Designing a minibinder against a shrimp FERM domain protein

The target is FERM domain-containing protein 4A-like isoform X1 from Penaeus vannamei, possibly just one domain of it.

Target sequence: MMSSLVEALQVSPARTRRRKPAVAHNLYRGVVRSKMSVGVRVEVVLLDDRRLQVGVGPRLLTQELLAMVASHFTLKEHQYFSLAVVDNTGHYQWLTHDRRVVDHDVVRALNGAPVTMYFLVK

Starting binder sequence: SKEEILERLAEELKERYGYSDEEIEEVVEQVEEQLEEFGDDEENLQMRMQINKNKEVLAFIIWPPQ

Predicted starting complex, target first:
Amino acid sequence: MMSSLVEALQVSPARTRRRKPAVAHNLYRGVVRSKMSVGVRVEVVLLDDRRLQVGVGPRLLTQELLAMVASHFTLKEHQYFSLAVVDNTGHYQWLTHDRRVVDHDVVRALNGAPVTMYFLVK
Amino acid sequence: SKEEILERLAEELKERYGYSDEEIEEVVEQVEEQLEEFGDDEENLQMRMQINKNKEVLAFIIWPPQ
């Protein structure tokens, strides 16, 4: 069975200011089943040098991240684009589209540190 | 503002996806950490969040005003 139903939630600021609730976060992290398990902080660098801040969960596929980025700019033919990460020798490493982002060796080597990715034509 | 984005996110997760208060706080904390990349005076930040059929967050994107 494909796990495939995904919904996008668009969030814009409220027009009126409200106080946020005070909550004791640390008490709950080890007990509560996570709706967003510890993910990877990603910065996607676009061709015009704009940067998107992206939180990537452990199950997100590279092609899904590409689709999110492409949808953000209403780009219809994202198959010509891919994501690259610079490895520790300074070389670009392309991510494999049908693999989870966090399962790539170049991503795993960062041990949870933020990842800079480049949105490029391949 | 960052506070407005977080308040709206919490409301949507509860109303639309039925998250418990504990689940909401976990998600909000992770978004808040990434909001640190933006200045406290950013007023028109927006975000997009993708949620699967099991009500699990797959990813989110935050972007500044244009």

Every structure and binding change here is a computational prediction, not an experimental observation.

Trial 1. Is the binder's Glu29→Arg variant predicted to bind the target more strongly? Result: No, it appears comparable to the starting design, which stays the incumbent. Glu29, on the binder's second helix, forms a salt bridge with the target's Arg29. Reversing the charge removes that bridge and leaves no lasting contact, apparently at little cost.

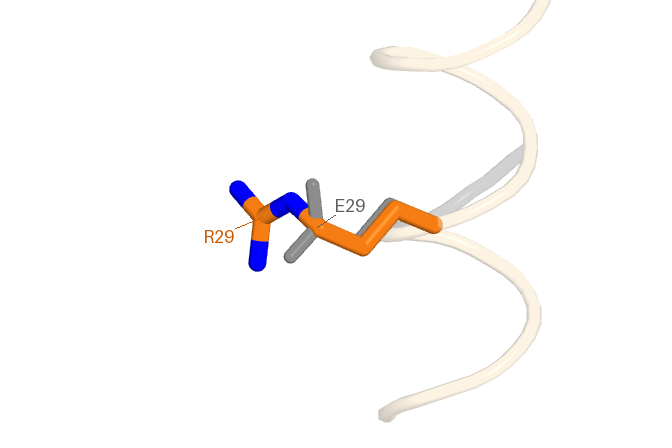
Glu29→Arg with the old binder overlaid on the new pose, the old side chain gray and the new orange; target residues, blue in close-ups, are too distant to appear. The close-ups each come from a single predicted structure, whose polar contacts are dashed; the text follows the consensus of the predictions, so the two can differ.

Trial 2. Is Glu4→Asp/Ala59→Leu/Phe60→Leu a predicted improvement over the incumbent? Result: No, it's a large step backward, and no reliable complex emerges. In the incumbent, Glu4 on the first helix touches the target's Pro13 and Ala14. On the second strand, Ala59 sits against the target's Leu60 and Met68, and Phe60 against its Met36 and Gly55. Crowding at 59 or losing the aromatic ring could each disturb this hydrophobic fit.

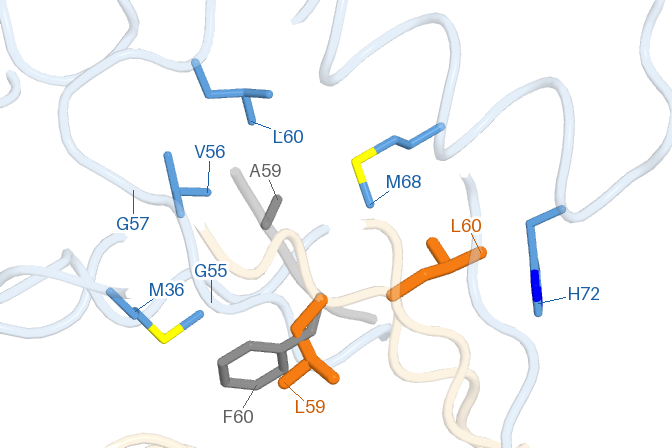
Ala59→Leu and Phe60→Leu laid onto the earlier pose, with target residues including Met36, Gly55, Leu60 and Met68.

Trial 3. Is predicted binding better after Glu29→Asp, or not? Result: Not better; essentially unchanged. Aspartate keeps the charge but has less reach, and the bridge to the target's Arg29 disappears as the binder shifts. Both replacements lose this bridge without a clear penalty, so it seems dispensable.

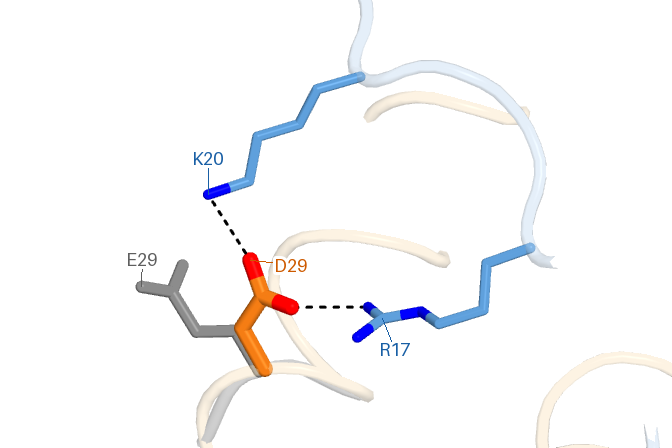
Glu29→Asp with the old binder overlaid on the new pose, near target Arg17 and Lys20.

Trial 4. Is the Gln34→Val/Glu37→Ala variant predicted to bind more strongly? Result: Yes, it appears to, and it becomes the incumbent. Both positions lie on the second helix. Gln34 touches the target's Arg41 and hydrogen-bonds to the backbone of its Val54 and Gly55, whereas valine rests against its Gln53 and Val54. Ala37 keeps glutamate's contact with the target's Gln53, and the salt bridge to Arg41 passes to the binder's Glu36. Compact nonpolar groups may suit this surface because they are cheaper to bury, though neither substitution is tested alone.

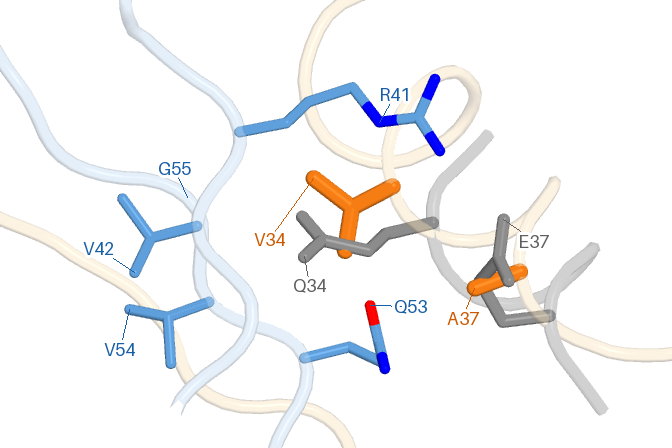
Gln34→Val and Glu37→Ala beside target Arg41, Gln53, Val54 and Gly55.

Trial 5. Does Gln50→Ala improve on the incumbent's predicted binding? Result: No, it's a step backward. From the binder's first strand, Gln50 reaches the target's Val6 and Met68, while alanine reaches only Met68. Even a polar side chain offers carbon atoms for packing, and trimming this one probably leaves a gap.

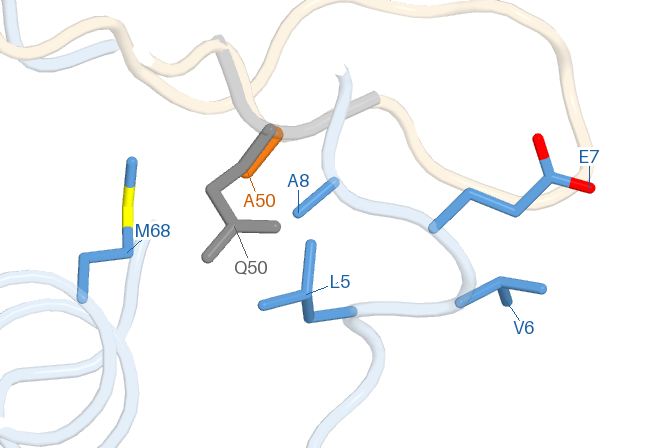
Gln50→Ala with target residues including Val6 and Met68.

Trial 6. Is binding expected to be better after Arg48→Gln? Result: Not better; about the same, so the incumbent stays. Arg48, also on the first strand, touches the target's Ala8 and hydrogen-bonds to its Ser71 and the backbone of its Met68. Glutamine keeps the Ser71 bond and lies against the target's Gln10 and Met68. A flexible polar side chain seems able to serve here without a positive charge.

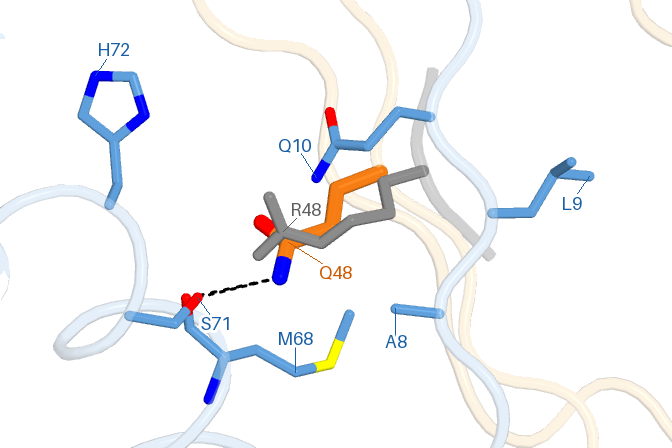
Arg48→Gln among target residues including Ala8, Gln10, Met68 and Ser71.

Trial 7. Is the Glu25→Gln/Ala37→Val/Arg48→Tyr variant predicted to bind more strongly? Result: No, it appears to bind far more weakly, with no dependable placement on the target. In the incumbent, Glu25 on the second helix touches the target's Arg29, and Ala37 its Gln53. Valine is less comfortable in a helix than alanine, and a rigid tyrosine may not fit where Arg48 reaches the target's Ser71. Any of the three changes could contribute.

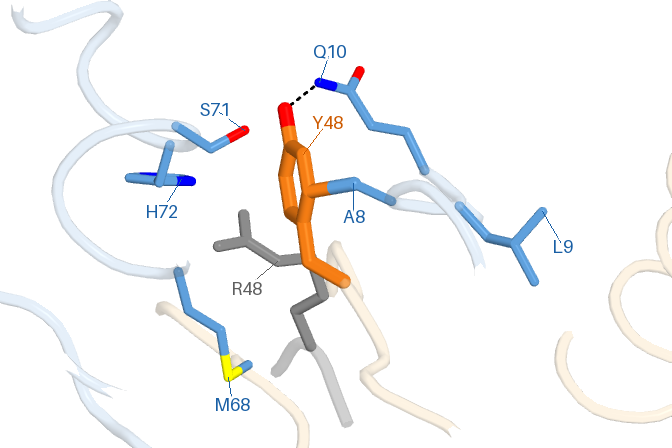
Arg48→Tyr with target residues including Ala8, Met68 and Ser71.

Trial 8. Is Arg48→His/Leu58→Ile a predicted improvement over the incumbent? Result: No, it's a setback. His48 touches the target's Gln10 but loses the hydrogen bonds to its Met68 and Ser71. On the second strand, Ile58 preserves leucine's contact with the target's Val6 and backbone bond to its Gly57, and also meets its Leu60. That makes histidine the likelier cause, although the pairing leaves this uncertain.

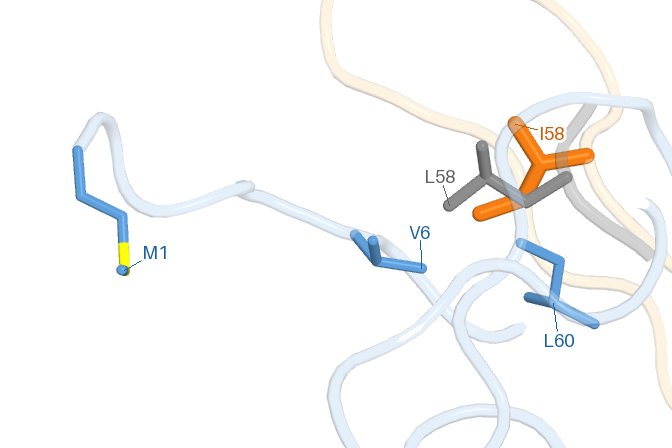
Leu58→Ile beside target Met1, Val6 and Leu60.

Trial 9. Is modelled binding better after Arg48→Trp/Ile51→Arg, or not? Result: Not. It's much worse, and the binder finds no convincing position. In the incumbent's first strand, Ile51 pairs backbones with the target's Glu7 and leans on its Leu9. Arginine brings a charge to that nonpolar contact, while tryptophan puts a bulky ring in place of Arg48's flexible chain. Either could upset the strand.

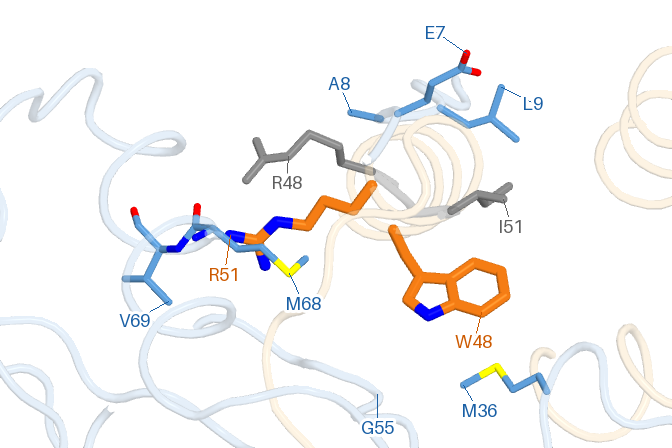
Arg48→Trp and Ile51→Arg laid onto the earlier pose, with target residues including Glu7, Ala8, Leu9 and Met68.

Trial 10. Is the Ala59→Glu variant predicted to bind more strongly? Result: No, it appears far weaker, and no credible complex forms. This time position 59 changes alone. Alanine's methyl group nestles against the target's Leu60 and Met68, where glutamate would add both bulk and a charge that is costly to bury. Bulk would also be consistent with the leucine variant in trial 2.

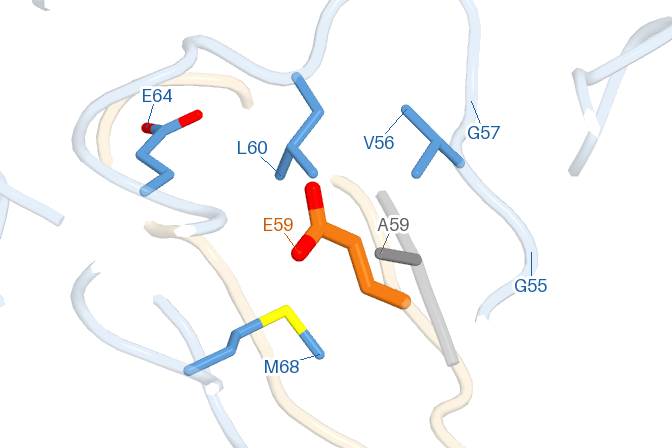
Ala59→Glu laid onto the earlier pose, with target residues including Leu60, Glu64 and Met68.

Trial 11. Is Arg16→Lys/Met49→Ser/Ile62→Val expected to improve on the incumbent? Result: No, it's a major step backward. Lys16, on the first helix, loses arginine's contact with the target's Leu9, and Ser49 loses methionine's backbone bond to the same residue. Val62 retains the second strand's backbone bond to the target's Gln53. Serine favors strands less than methionine does, so the first strand may loosen, but the effects cannot be separated.

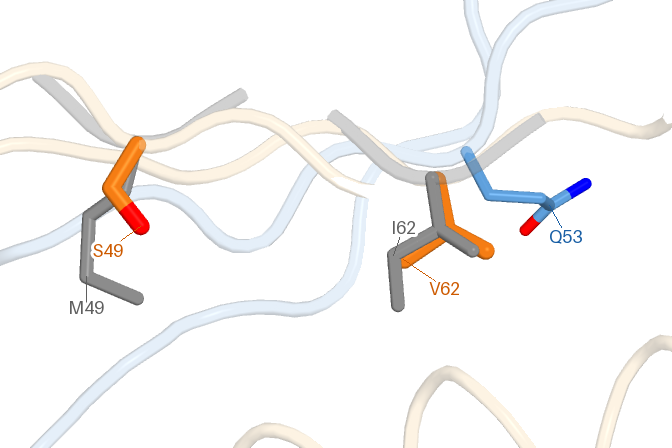
Met49→Ser and Ile62→Val with the old binder overlaid on the new pose, showing target Gln53.

Trial 12. Is predicted binding better after Glu26→Ala? Result: Not better; about level, and the substitution is dropped. Glu26, on the second helix, only grazes the target's loop around Val31 to Met36, and alanine merely brushes Met36. There seems to be little here to lose.

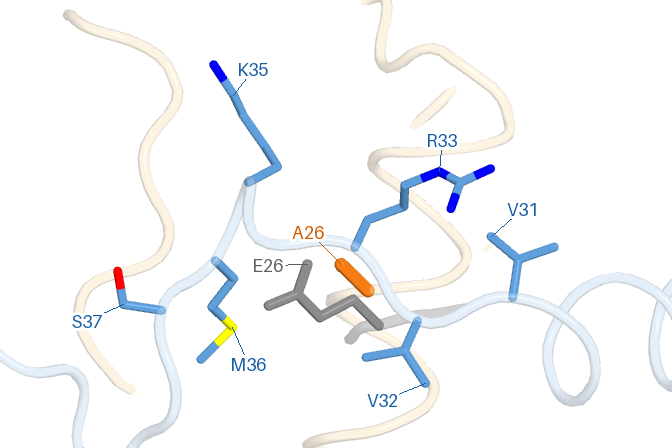
Glu26→Ala beside target residues including Val31, Val32, Arg33 and Met36.

Trial 13. Is the Asn44→Lys/Arg48→Lys/Val57→Ile variant predicted to bind more strongly? Result: No, it appears weaker. The two loop substitutions change little: position 44 still skims the target's Pro13, and 57 keeps its contacts with the target's Lys35 and Met36. Lys48 holds the hydrogen bond to the target's Ser71 but loses Ala8 and Met68. Since the tolerated glutamine still touches Met68, the Ser71 bond alone may not suffice, though lysine is not tested separately.

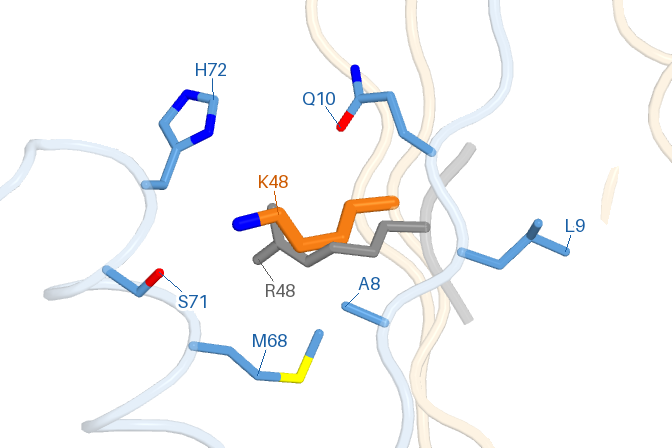
Arg48→Lys with target residues including Ala8, Met68 and Ser71.

Trial 14. Is Arg8→Ala/Met47→Ala/Gln50→Ala a predicted improvement over the incumbent? Result: No, it falls far behind. Arg8 on the first helix and Met47 on the first strand both lie against the target's Val11. The alanines give up most of that packing, although Ala47 keeps a backbone bond to Val11, and the binder shifts. Ala50 again loses the target's Val6, and trial 5 suggests it explains part of the decline.

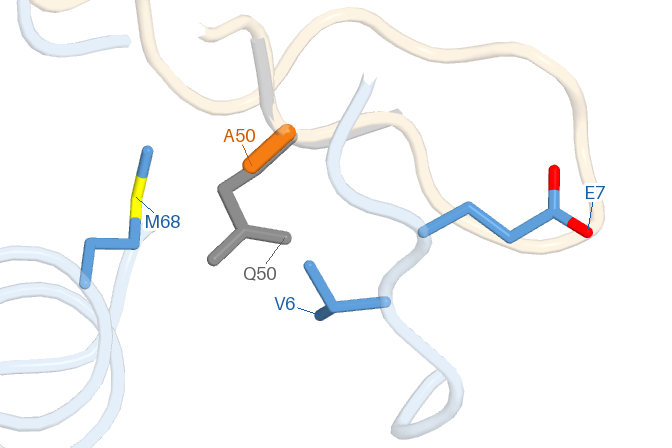
Gln50→Ala with the old binder overlaid on the new pose, near target Val6, Glu7 and Met68.

Trial 15. Is predicted binding better after Glu36→Lys/Met47→Ala/Lys53→Pro, or not? Result: Better, yes, and all three enter the incumbent. Lys36, on the second helix, gives up the salt bridge to the target's Arg41. Ala47 loses methionine's hold on the target's Gln10 and Val11, and Pro53, in a loop, loses lysine's contacts with its Leu5. Elsewhere, the binder's Val34 gains contact with Arg41 and its Glu26 hydrogen-bonds to the target's Ser34. The contacts do not readily explain the gain. Proline may stiffen the loop, but that is conjecture.

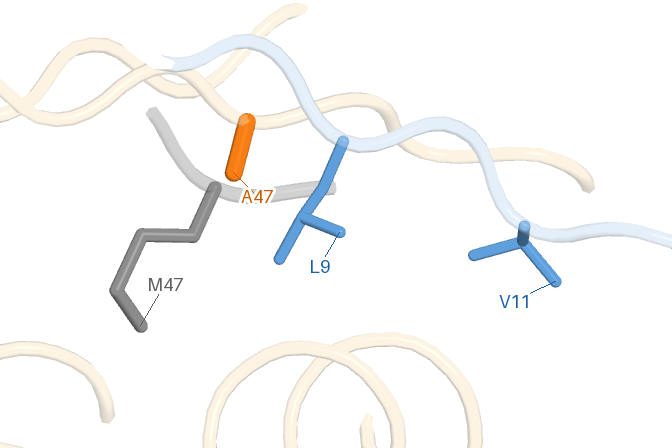
Met47→Ala beside target Leu9 and Val11.

Trial 16. Is the Gln30→Leu variant predicted to bind more strongly? Result: Yes, it appears to, and it takes over as incumbent. Gln30, on the second helix, touches the target's Met36 and Val38 and hydrogen-bonds to the backbone of its Gly39. Leucine instead settles among the target's Met36, Gly39, Val40 and Gly55. The binder shifts, bringing its Tyr17, Tyr19 and Glu23 into contact with the target's Arg33. This single substitution earns the credit, probably because a hydrophobic side chain suits the nonpolar patch better than an amide.

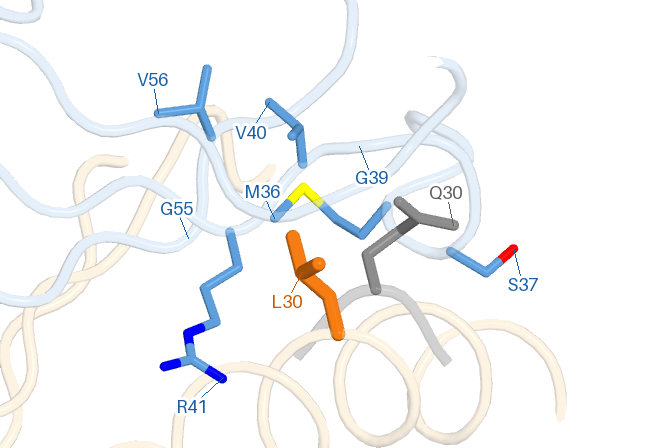
Gln30→Leu among target residues including Met36, Gly39, Val40 and Gly55.

Trial 17. Does Arg8→Thr/Ala59→Trp/Ile62→Ser improve on the incumbent's predicted binding? Result: No, it's a large step backward, without a trustworthy bound structure. The incumbent's Arg8 makes only glancing contact with the target, while its Ala59 meets the target's Leu60 and Met68 and its Ile62 pairs backbones with the target's Gln53. Tryptophan probably overfills the space at 59, in line with the other larger residues tried there, but serine may also weaken the strand.

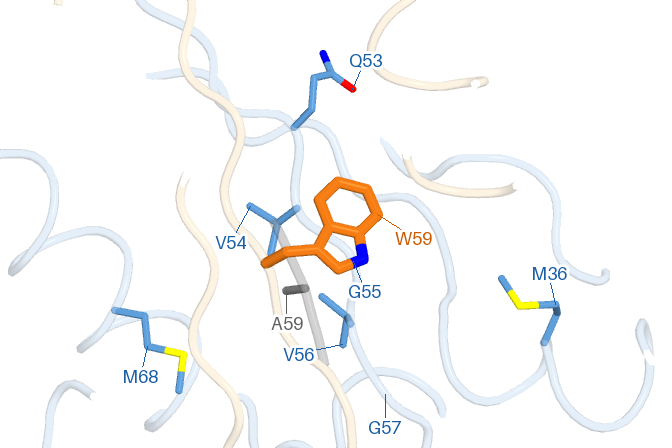
Ala59→Trp with target residues including Val54, Gly55, Gly57 and Met68.

Trial 18. Is binding expected to be better after Tyr17→Trp/Lys36→Thr/Ala37→Tyr? Result: No, it's much worse. Trp17, on the first helix, loses tyrosine's backbone hydrogen bond to the target's Arg33. Thr36 gains a hydrogen bond to the target's Arg41, and Tyr37 touches Arg41 as well as Gln53. However, the binder moves, and its Tyr19 and Glu23 no longer lie against Arg33. The local gains seem not to repay those losses.

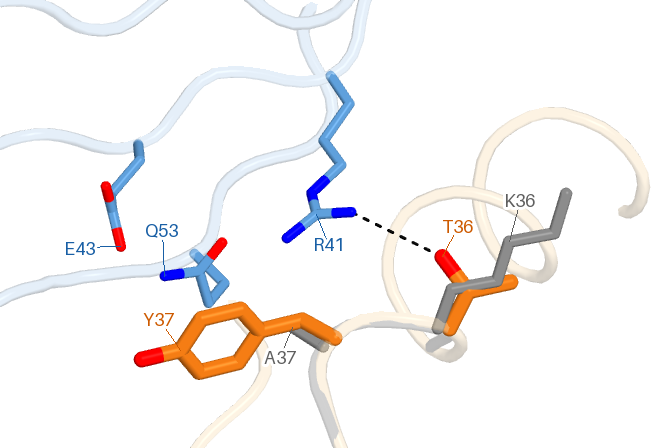
Lys36→Thr and Ala37→Tyr with the old binder overlaid on the new pose, beside target Arg41, Glu43 and Gln53.

Trial 19. Is the Ile5→Leu/Glu22→Asn/Ala47→Gly variant predicted to bind more strongly? Result: No, it appears to bind far more weakly. Leu5, on the first helix, gains contact with the target's Leu5, while Asn22, on the second, loses glutamate's faint contacts. Gly47 now skims the target's Ser4 to Glu7, where alanine was near its Gln10 and Val11. The binder has shifted, and its Tyr17 and Glu23 lose contacts with the target's Arg33. A flexible glycine may unsettle the first strand, though it is not tested alone.

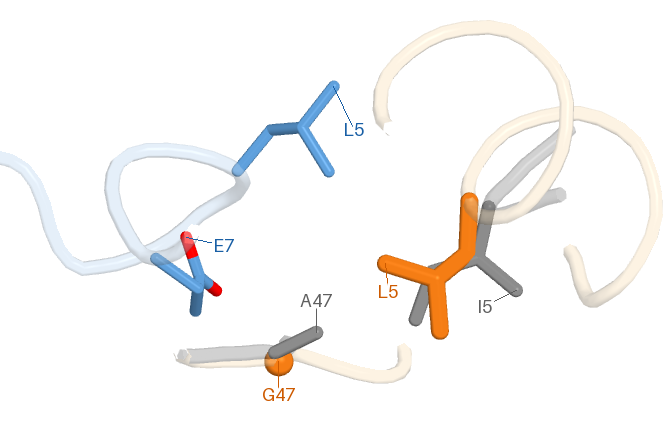
Ile5→Leu and Ala47→Gly with the old binder overlaid on the new pose, near target Leu5 and Glu7.

The best design overall comes from trial 16 and carries Gln30→Leu/Gln34→Val/Glu36→Lys/Glu37→Ala/Met47→Ala/Lys53→Pro. Its interface is modelled with confidence, and its predicted binding is far better than the starting design's.

Final binder sequence: SKEEILERLAEELKERYGYSDEEIEEVVELVEEVLKAFGDDEENLQARMQINPNKEVLAFIIWPPQ

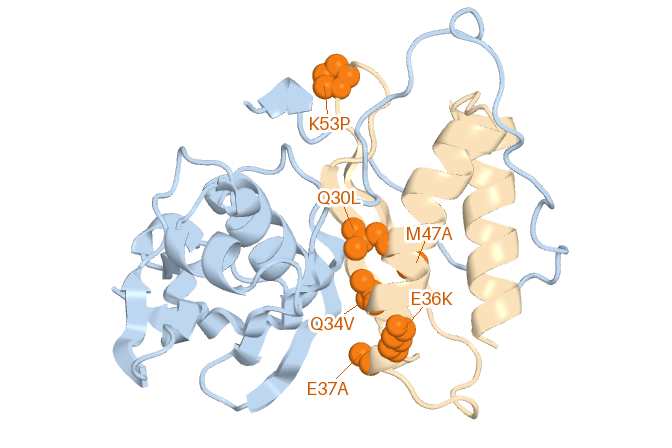
The final complex, with the target pale blue, the binder pale orange and side chains that differ from the start as orange spheres.

The predictions favor a binder whose second strand, from Leu58 to Ile62, pairs backbones with the target's Gly57, Gly55 and Gln53. Along that strand, the binder's Phe60 covers the target's Met36, its Ile61 meets Leu52, Val54 and His72, and its Ala59 fits against Leu60 and Met68. Position 59 seems to need a small nonpolar side chain.

On the binder's second helix, the predictions favor leucine at 30 and the compact pair of Val34 and Ala37. The binder's Tyr17, Tyr19 and Glu23 complete the grip around the target's Arg33. On the first strand, they favor glutamine over alanine at 50, and a flexible polar residue, arginine or glutamine, at 48.

The clearest things to avoid are glutamate at binder position 59 and alanine at 50. Other large residues at 59, rings at 48, anything bigger than alanine at 37, and serine or glycine in the strands also look unfavorable, although each appears only alongside other substitutions. Salt bridges from binder positions 29, 36 and 37 seem expendable, and well-fitted nonpolar contact appears to matter more.